# Editing a minibinder against a lactoylglutathione lyase family enzyme

The target is a catechol 2,3-dioxygenase-like lactoylglutathione lyase family enzyme from Amnibacterium.

Target sequence: MAVLSVAQPVEDQDRAIEFYRDVLGFEVVRDAALSGGARWVEVAPPGSPVSVALVDRNGPVPLGVRVGVPHIDLLHETLQRDEIDVDDAVIRTPSAPAMFTVRDPDGNTVVLVEVPGD

Starting binder: SSYEREVIKIIRQFFSDPDEAEEFEDFFKEALERVKKRTGKSDLSKKEIAEALGEAVKELKKENGAADEKKVRLLKLLYLIFAN

Here is the predicted structure of the unmutated complex.
Amino acid sequence: MAVLSVAQPVEDQDRAIEFYRDVLGFEVVRDAALSGGARWVEVAPPGSPVSVALVDRNGPVPLGVRVGVPHIDLLHETLQRDEIDVDDAVIRTPSAPAMFTVRDPDGNTVVLVEVPGD
Amino acid sequence: SSYEREVIKIIRQFFSDPDEAEEFEDFFKEALERVKKRTGKSDLSKKEIAEALGEAVKELKKENGAADEKKVRLLKLLYLIFAN
């Protein structure tokens, strides 16, 4: 299990890039246009395996911590049994890893993404 | 369209209440119809599905219903999948 990224809300992605790059010395790892006009921005310290996504709070990209897990169905079953606030089902598509979301006690969303179990 | 069918399958799985699933499916199809009309296509690409999902997120947030949090979460997950 590993943290993949943290999606933080920002009001102005260009201003946020300037802060992380010029004040904190991060690198811009990704800056790409997505369908529908959203912009995918990631920054990270040099050599960091974990990135910070700079996400429009009002946009369609989900906020919160993204975590890679090797056995997503087992985790989902465990959390449901323990009456944790999770999605009703694990989402599966041919084009992406399986995933679901959970809420922590303060209502923050964590996105759980399946990584290969081997 | 295969992508449209994928999303409908996810909607049916995501909502344990079949009435909620049907309501959301109708909402999703309405969002798709706006994109189909704009593009003249009946078989939308992955990007065009993502466009419809992003527009749907904006529409639900304008309605400001607390009962819509589960719906917004699903739309954002689907957007994450199809926009990348």
């Amino acid at each position: 299990m590993a943290v993949l990224s943290v999606a933080q809300p920002v009001e102005d992605q260009d201003r946020a890039i300037e802060f992380y790059r010029d004040v904190l010395g991060f690198e811009v790892v990704r800056d790409a246009a997505l369908s529908g006009g959203a912009r995918w921005v990631e920054v990270a310290p040099p050599g960091s395996p974990v990135s910070v996504a700079l996400v429009d709070r009002n946009g369609p990209v989900p906020l919160g911590v993204r975590v890679g897990v090797p056995h997503i169905d087992l985790l989902h079953e465990t959390l449901q049994r323990d009456e944790i606030d999770v999605d009703d089902a694990v989402i599966r598509t041919p084009s992406a890893p399986a995933m679901f979301t959970v809420r922590d006690p303060d209502g923050n969303t964590v996105v759980l993404v399946e990584v290969p179990g081997d | 369209s295969s992508y449209e069918r994928e999303v409908i399958k996810i909607i049916r799985q995501f909502f344990s209440d079949p009435d909620e699933a049907e309501e959301f499916e109708d909402f999703f199809k309405e969002a798709l119809e706006r994109v189909k009309k704009r593009t003249g296509k009946s078989d939308l690409s992955k990007k065009e599905i993502a466009e419809a999902l992003g527009e749907a997120v904006k529409e639900l947030k304008k309605e400001n219903g607390a009962a819509d949090e589960k719906k917004v979460r699903l739309l954002k997950l689907l957007y994450l999948i199809f926009a990348n």

All structures and binding outcomes here are computed predictions, not laboratory measurements.

## Step 1: F14→N and Y79→Q

What happens when aromatic residues in binder helices 1 and 4 become amides?

Predicted binding is far weaker, and the starting design remains the current lead. F14 rests against target D87 and I91, while Y79 meets target L34, A38, P60 and V61 and hydrogen-bonds to the S35 backbone. The variant cannot be placed reliably, perhaps because amides cover these largely nonpolar patches poorly.

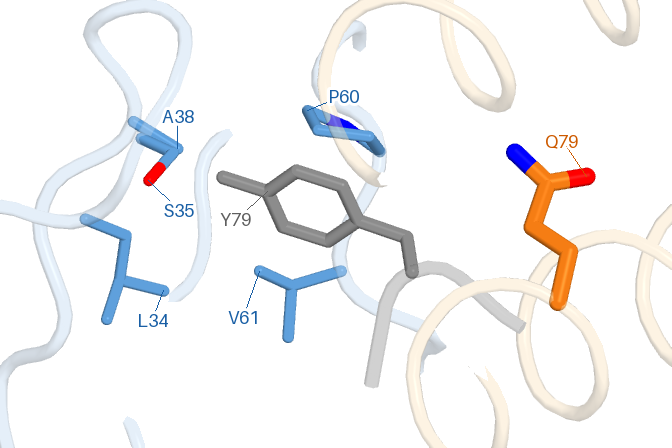
Y79→Q overlaid on the earlier pose, with the old side chain gray, the new one orange, and target L34, S35, A38, P60 and V61 blue. Throughout, dashed lines are the polar contacts of just the one model drawn; only those that persist from model to model count as bonds in the text.

## Step 2: R73→H, K76→L and L80→Q

How does helix 4 respond to these edits together?

Computed binding goes down sharply, leaving no dependable pose. In the current lead, R73 lies against the like-charged target R103, K76 against target P60 and P62, and L80 against target W40 and P62. Losing nonpolar contact may outweigh any relief of repulsion.

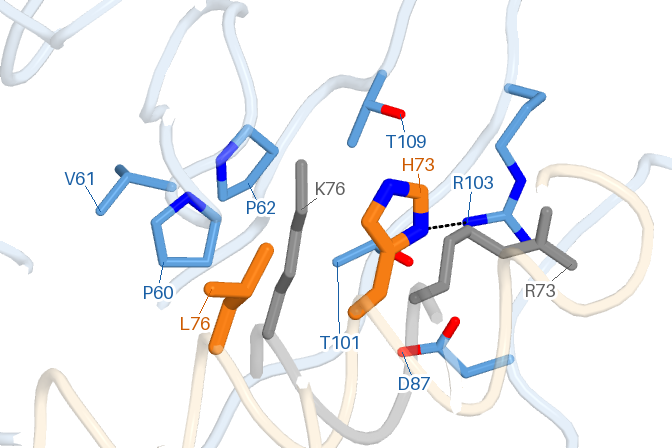
R73→H and K76→L near target P60, P62 and R103.

## Step 3: K70→S and K76→F

What if serine and phenylalanine replace lysines in helix 4?

The pair is predicted to impair binding severely, and the binder's placement becomes uncertain. Serine cannot reproduce K70's salt bridge to target D88, and a rigid ring may fit poorly beside target P60 and P62. Either edit could be responsible.

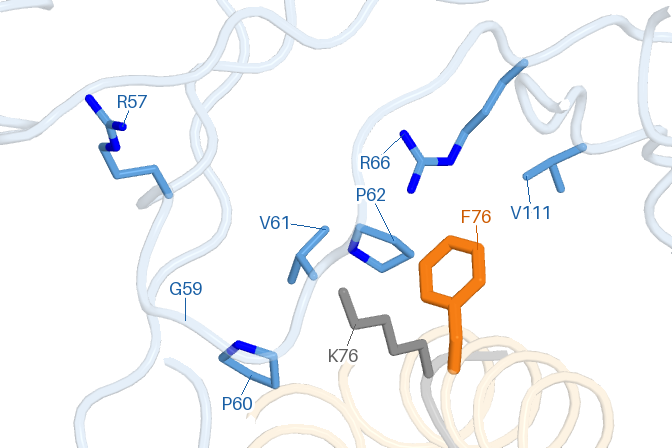
K76→F beside target G59, P60, V61 and P62.

## Step 4: E6→D and L74→Y

What comes of a shorter acid in helix 1 and a larger side chain in helix 4?

The modelled interaction gets much weaker. E6 leans on target P94, while L74 only grazes target I91. Aspartate may fall short or tyrosine may crowd its neighbours, but there is no trustworthy pose to check.

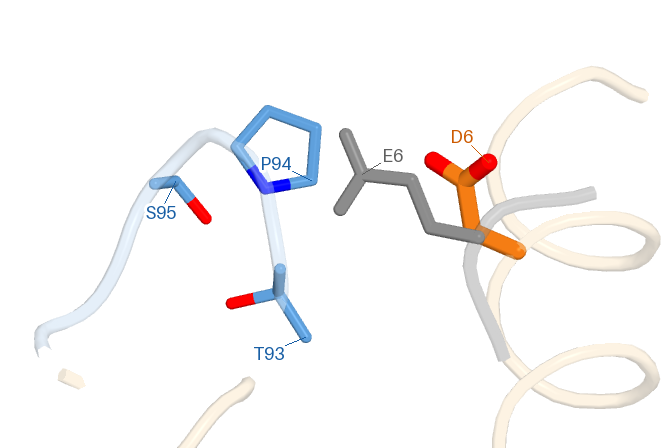
E6→D beside target T93, P94 and S95.

## Step 5: E51→L and Y79→A

How does leucine in helix 3 fare alongside alanine in helix 4?

This combination is expected to reduce affinity greatly, and no clear binding arrangement emerges. E51 originally contacts target G36. Removing the Y79 ring from target L34, P60 and V61 seems the likelier cause, though the edits are not separated.

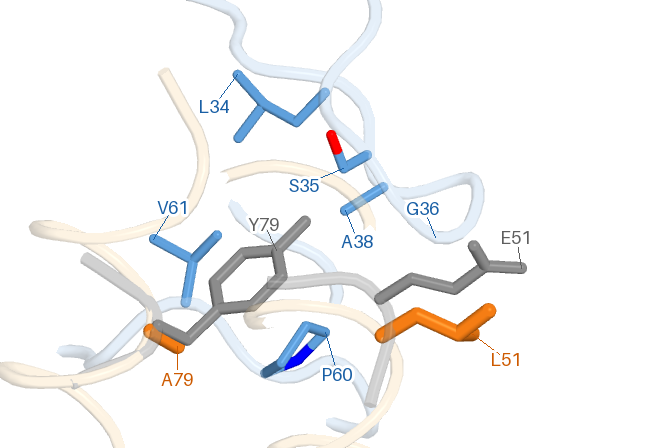
Y79→A and E51→L overlaid on the earlier pose, near target L34, G36, P60 and V61.

## Step 6: K46→Y and N84→D

What do tyrosine in helix 3 and an acid at the binder's tail do?

Predicted binding is weaker, so neither is kept. Both positions start with only marginal contact; now Y46 hydrogen-bonds to target S95 and D84 forms a salt bridge with target R30. These apparent gains do not explain the decline.

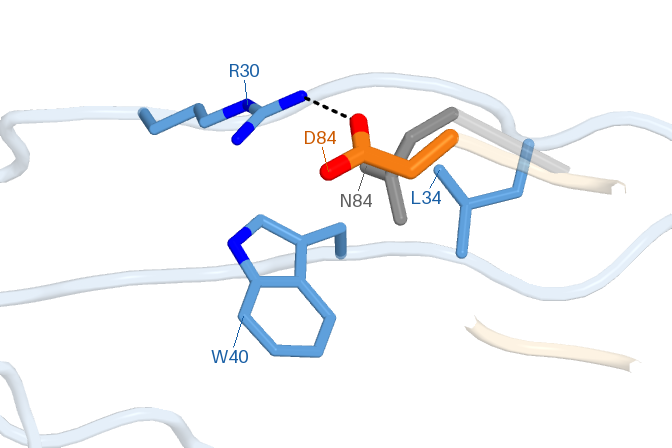
N84→D near target R30, L34 and W40.

## Step 7: A50→F, R73→M and L74→N

What if helix 3 gains bulk while helix 4 loses a charge and a leucine?

Computed binding drops steeply, and the new contacts cannot be assigned. Beforehand, A50 and L74 merely brush target S35 and I91, respectively, and R73 adjoins target R103. Light contact evidently gives no assurance that a set of edits is safe.

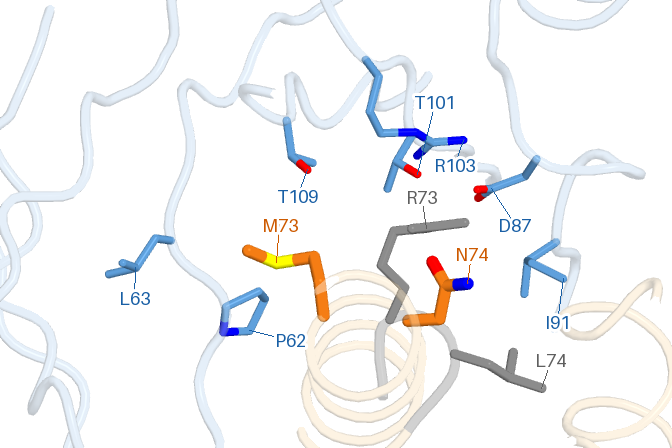
R73→M and L74→N near target D87, I91, T101 and R103.

## Step 8: L74→I, K76→L and Y79→R

What follows from moving a positive charge along helix 4 and swapping L74 for its isomer?

The modelled interaction becomes far weaker, with no reliable pose. Arginine would bring charge to the mostly nonpolar patch around target L34 and V61, while leucine removes the polar tip near target P60 and P62. Both are plausible costs.

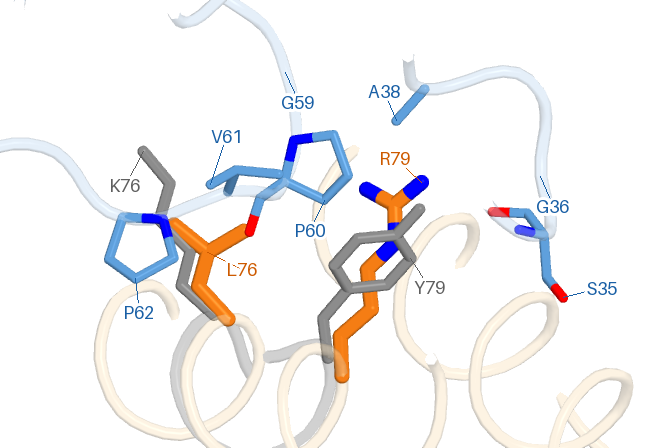
Y79→R and K76→L overlaid on the earlier pose, near target S35, P60, V61 and P62.

## Step 9: F15→Y and K76→Q

How about tyrosine in the loop after helix 1, with glutamine in helix 4?

Predicted binding is stronger, making this the current lead. Q76 keeps lysine's contacts with target P60 and P62 and adds a hydrogen bond to the G59 backbone. Y15, like F15, only skims target D88. Binder Q13 also gains a bond to the target R92 backbone, although E6 and L77 lose some packing. A flexible polar residue may suit position 76, but its effect is not isolated.

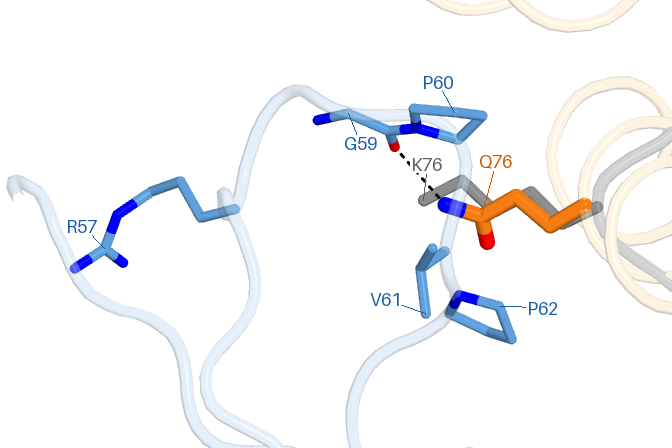
K76→Q beside target G59, P60 and P62.

## Step 10: K47→E, V57→Y and K61→R

What do a charge reversal, a new ring and an arginine do in helix 3?

Together they are expected to enhance affinity, and all carry forward. Where V57 meets target P60, Y57 also covers G59 and hydrogen-bonds to its backbone, a link Q76 gives up. Binder E6 and I81 gain contacts around target P94 and S95. These gains may outweigh E47's looser contact with target S35 and the loss of K61's bond to the target R57 backbone.

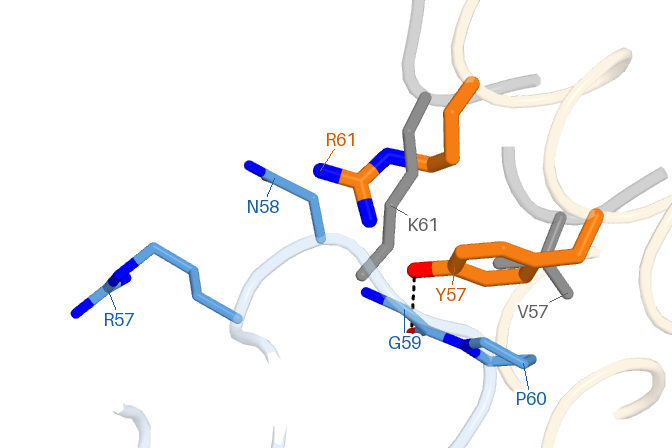
V57→Y and K61→R near target R57, N58, G59 and P60.

## Step 11: S16→F and Y57→L

What if the loop after helix 1 gains a ring and helix 3 loses one?

Computed binding goes down, and the current lead stands. F16 keeps the backbone hydrogen bond to target D88 but lacks serine's side-chain bond. L57 still touches target G59 and P60, without tyrosine's hydrogen bond. Binder R61 and Q76 gain bonds to the target backbone, apparently too little to offset the missing hydroxyls and reduced helix 4 packing.

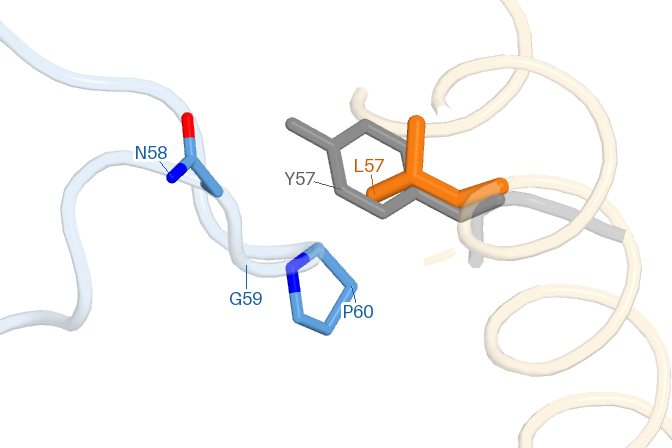
Y57→L beside target N58, G59 and P60.

## Step 12: Y79→F and N84→Q

Does it matter if position 79 loses its hydroxyl and the terminal side chain lengthens?

Predicted binding is about the same, so the edits are set aside. F79 retains target L34, P60 and V61 but loses A38 and the S35 hydrogen bond. Q84 gives up N84's bond to target R30. Alongside the earlier edits at 79, this suggests that the ring matters more than the hydroxyl.

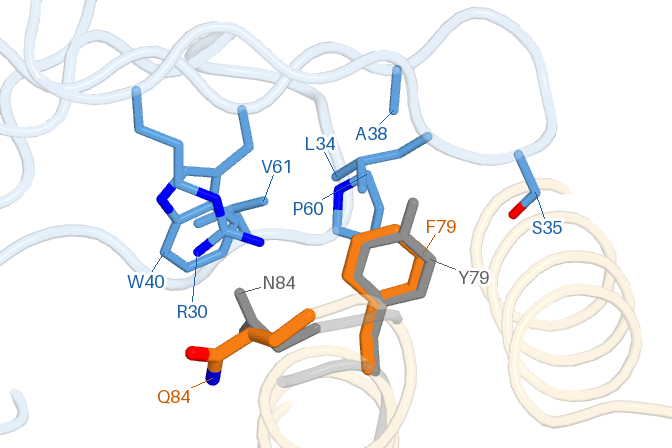
Y79→F and N84→Q near target R30, L34, S35, P60 and V61.

## Step 13: E6→W, Q13→D and F82→L

How do tryptophan and aspartate in helix 1 combine with leucine in helix 4?

They are predicted to impair binding greatly. W6 still meets target P94 but loses glutamate's hydrogen bonds to T93 and S95. The shorter D13 loses glutamine's contact with target I91 and its bond to the R92 backbone. L82 drops a faint contact with target S95. Helix 1's lost polar links are a likely cause.

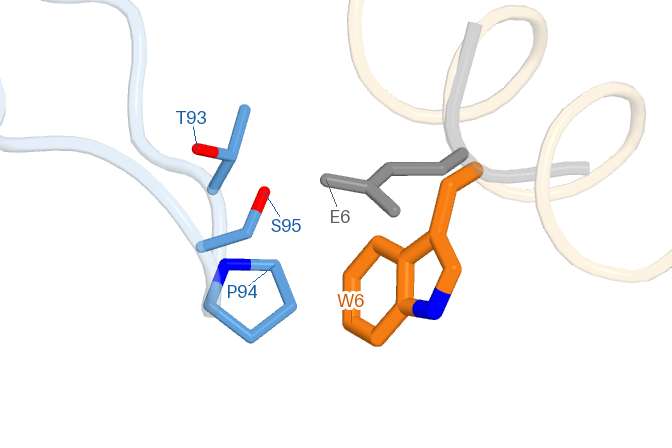
E6→W beside target T93, P94 and S95.

## Step 14: F14→Y and L53→A

What results from adding a hydroxyl in helix 1 and trimming a leucine in helix 3?

The modelled interaction gets stronger, and this becomes the current lead. Y14 lies against target D87 and I91 just as F14 does, and neither residue at 53 touches the target consistently. Binder L80 gains target V111, while Y79 loses target A38 and its S35 bond. Subtle repacking may help, but the contacts offer no clear explanation.

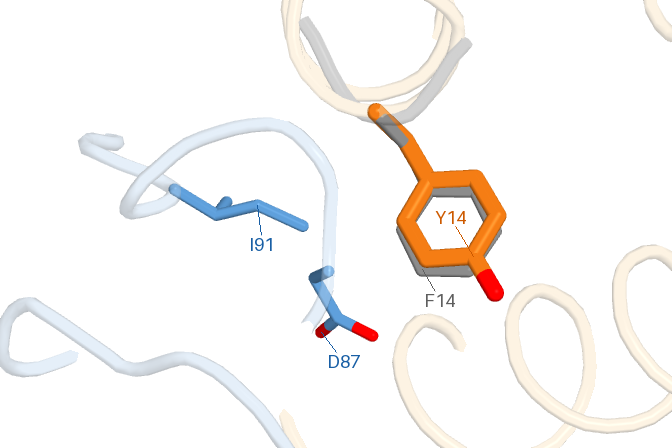
F14→Y beside target D87 and I91.

## Step 15: Y14→H and E51→Y

What about a smaller ring in helix 1 and a new one in helix 3?

Computed binding is essentially unchanged, and the current lead stays. H14 has only glancing contact with target D87 and I91, whereas Y51 sits closer against target S35 and G36 than glutamate does. Binder R73 also gains a salt bridge to target D87. Gains and losses may cancel.

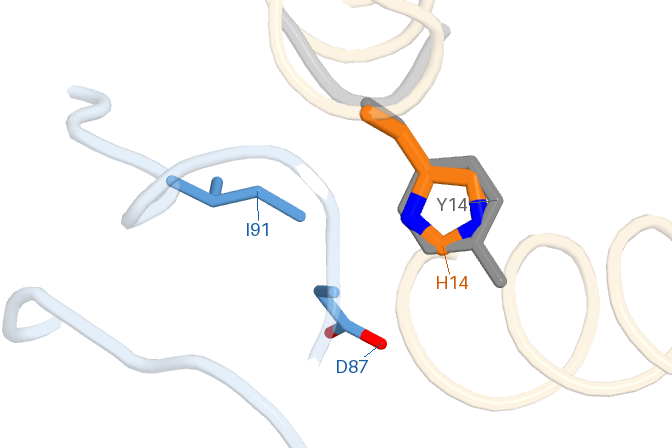
Y14→H beside target D87 and I91.

## Step 16: Y14→R and E47→T

How does arginine in helix 1 fare with threonine in helix 3?

The pair is expected to reduce affinity and is not kept. R14 forms a salt bridge with target D87 but leaves I91, and binder S16 loses its hold on target D88. T47 lacks E47's backbone hydrogen bond to target S35. The new charge pair seems not to repay these losses.

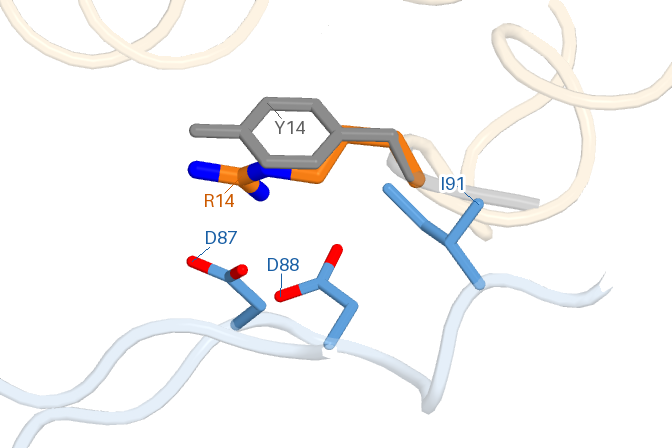
Y14→R near target D87, D88 and I91.

## What does this target want from a binder?

The best design comes from step 14, with far stronger predicted binding than the start. It carries F14→Y, F15→Y, K47→E, L53→A, V57→Y, K61→R and K76→Q.

Final binder: SSYEREVIKIIRQYYSDPDEAEEFEDFFKEALERVKKRTGKSDLSKEEIAEAAGEAYKELRKENGAADEKKVRLLQLLYLIFAN

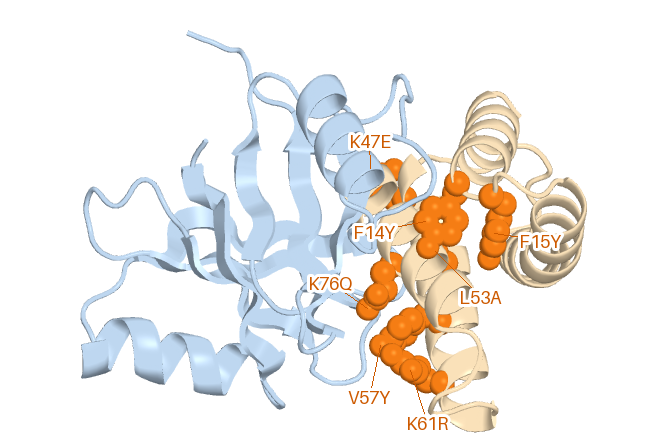
The final complex, with the target pale blue, the binder pale orange and side chains that differ from the start as orange spheres.

The predictions favor a nonpolar face on helix 4: an aromatic ring at 79 against target P60 and V61, L80 against target W40, P62 and V111, L77 against target T101, and I81 against target T93, A96 and M99. Beside the target's G59–P62 loop, they favor tyrosine at 57 and glutamine at 76.

Along the target's D87–S95 stretch, the preferred design uses I10 and Y14 to cover target I91. Long polar side chains, E6 and Q13, hydrogen-bond to that loop, while S16 and K70 hold target D88.

Because edits always come in groups, individual preferences remain inferences. The predictions argue against nonaromatic residues at 14 or 79, leucine or phenylalanine at 76, and giving up the hydrogen bonds at 6, 13, 16 and 57. A new salt bridge is no guarantee of stronger predicted binding.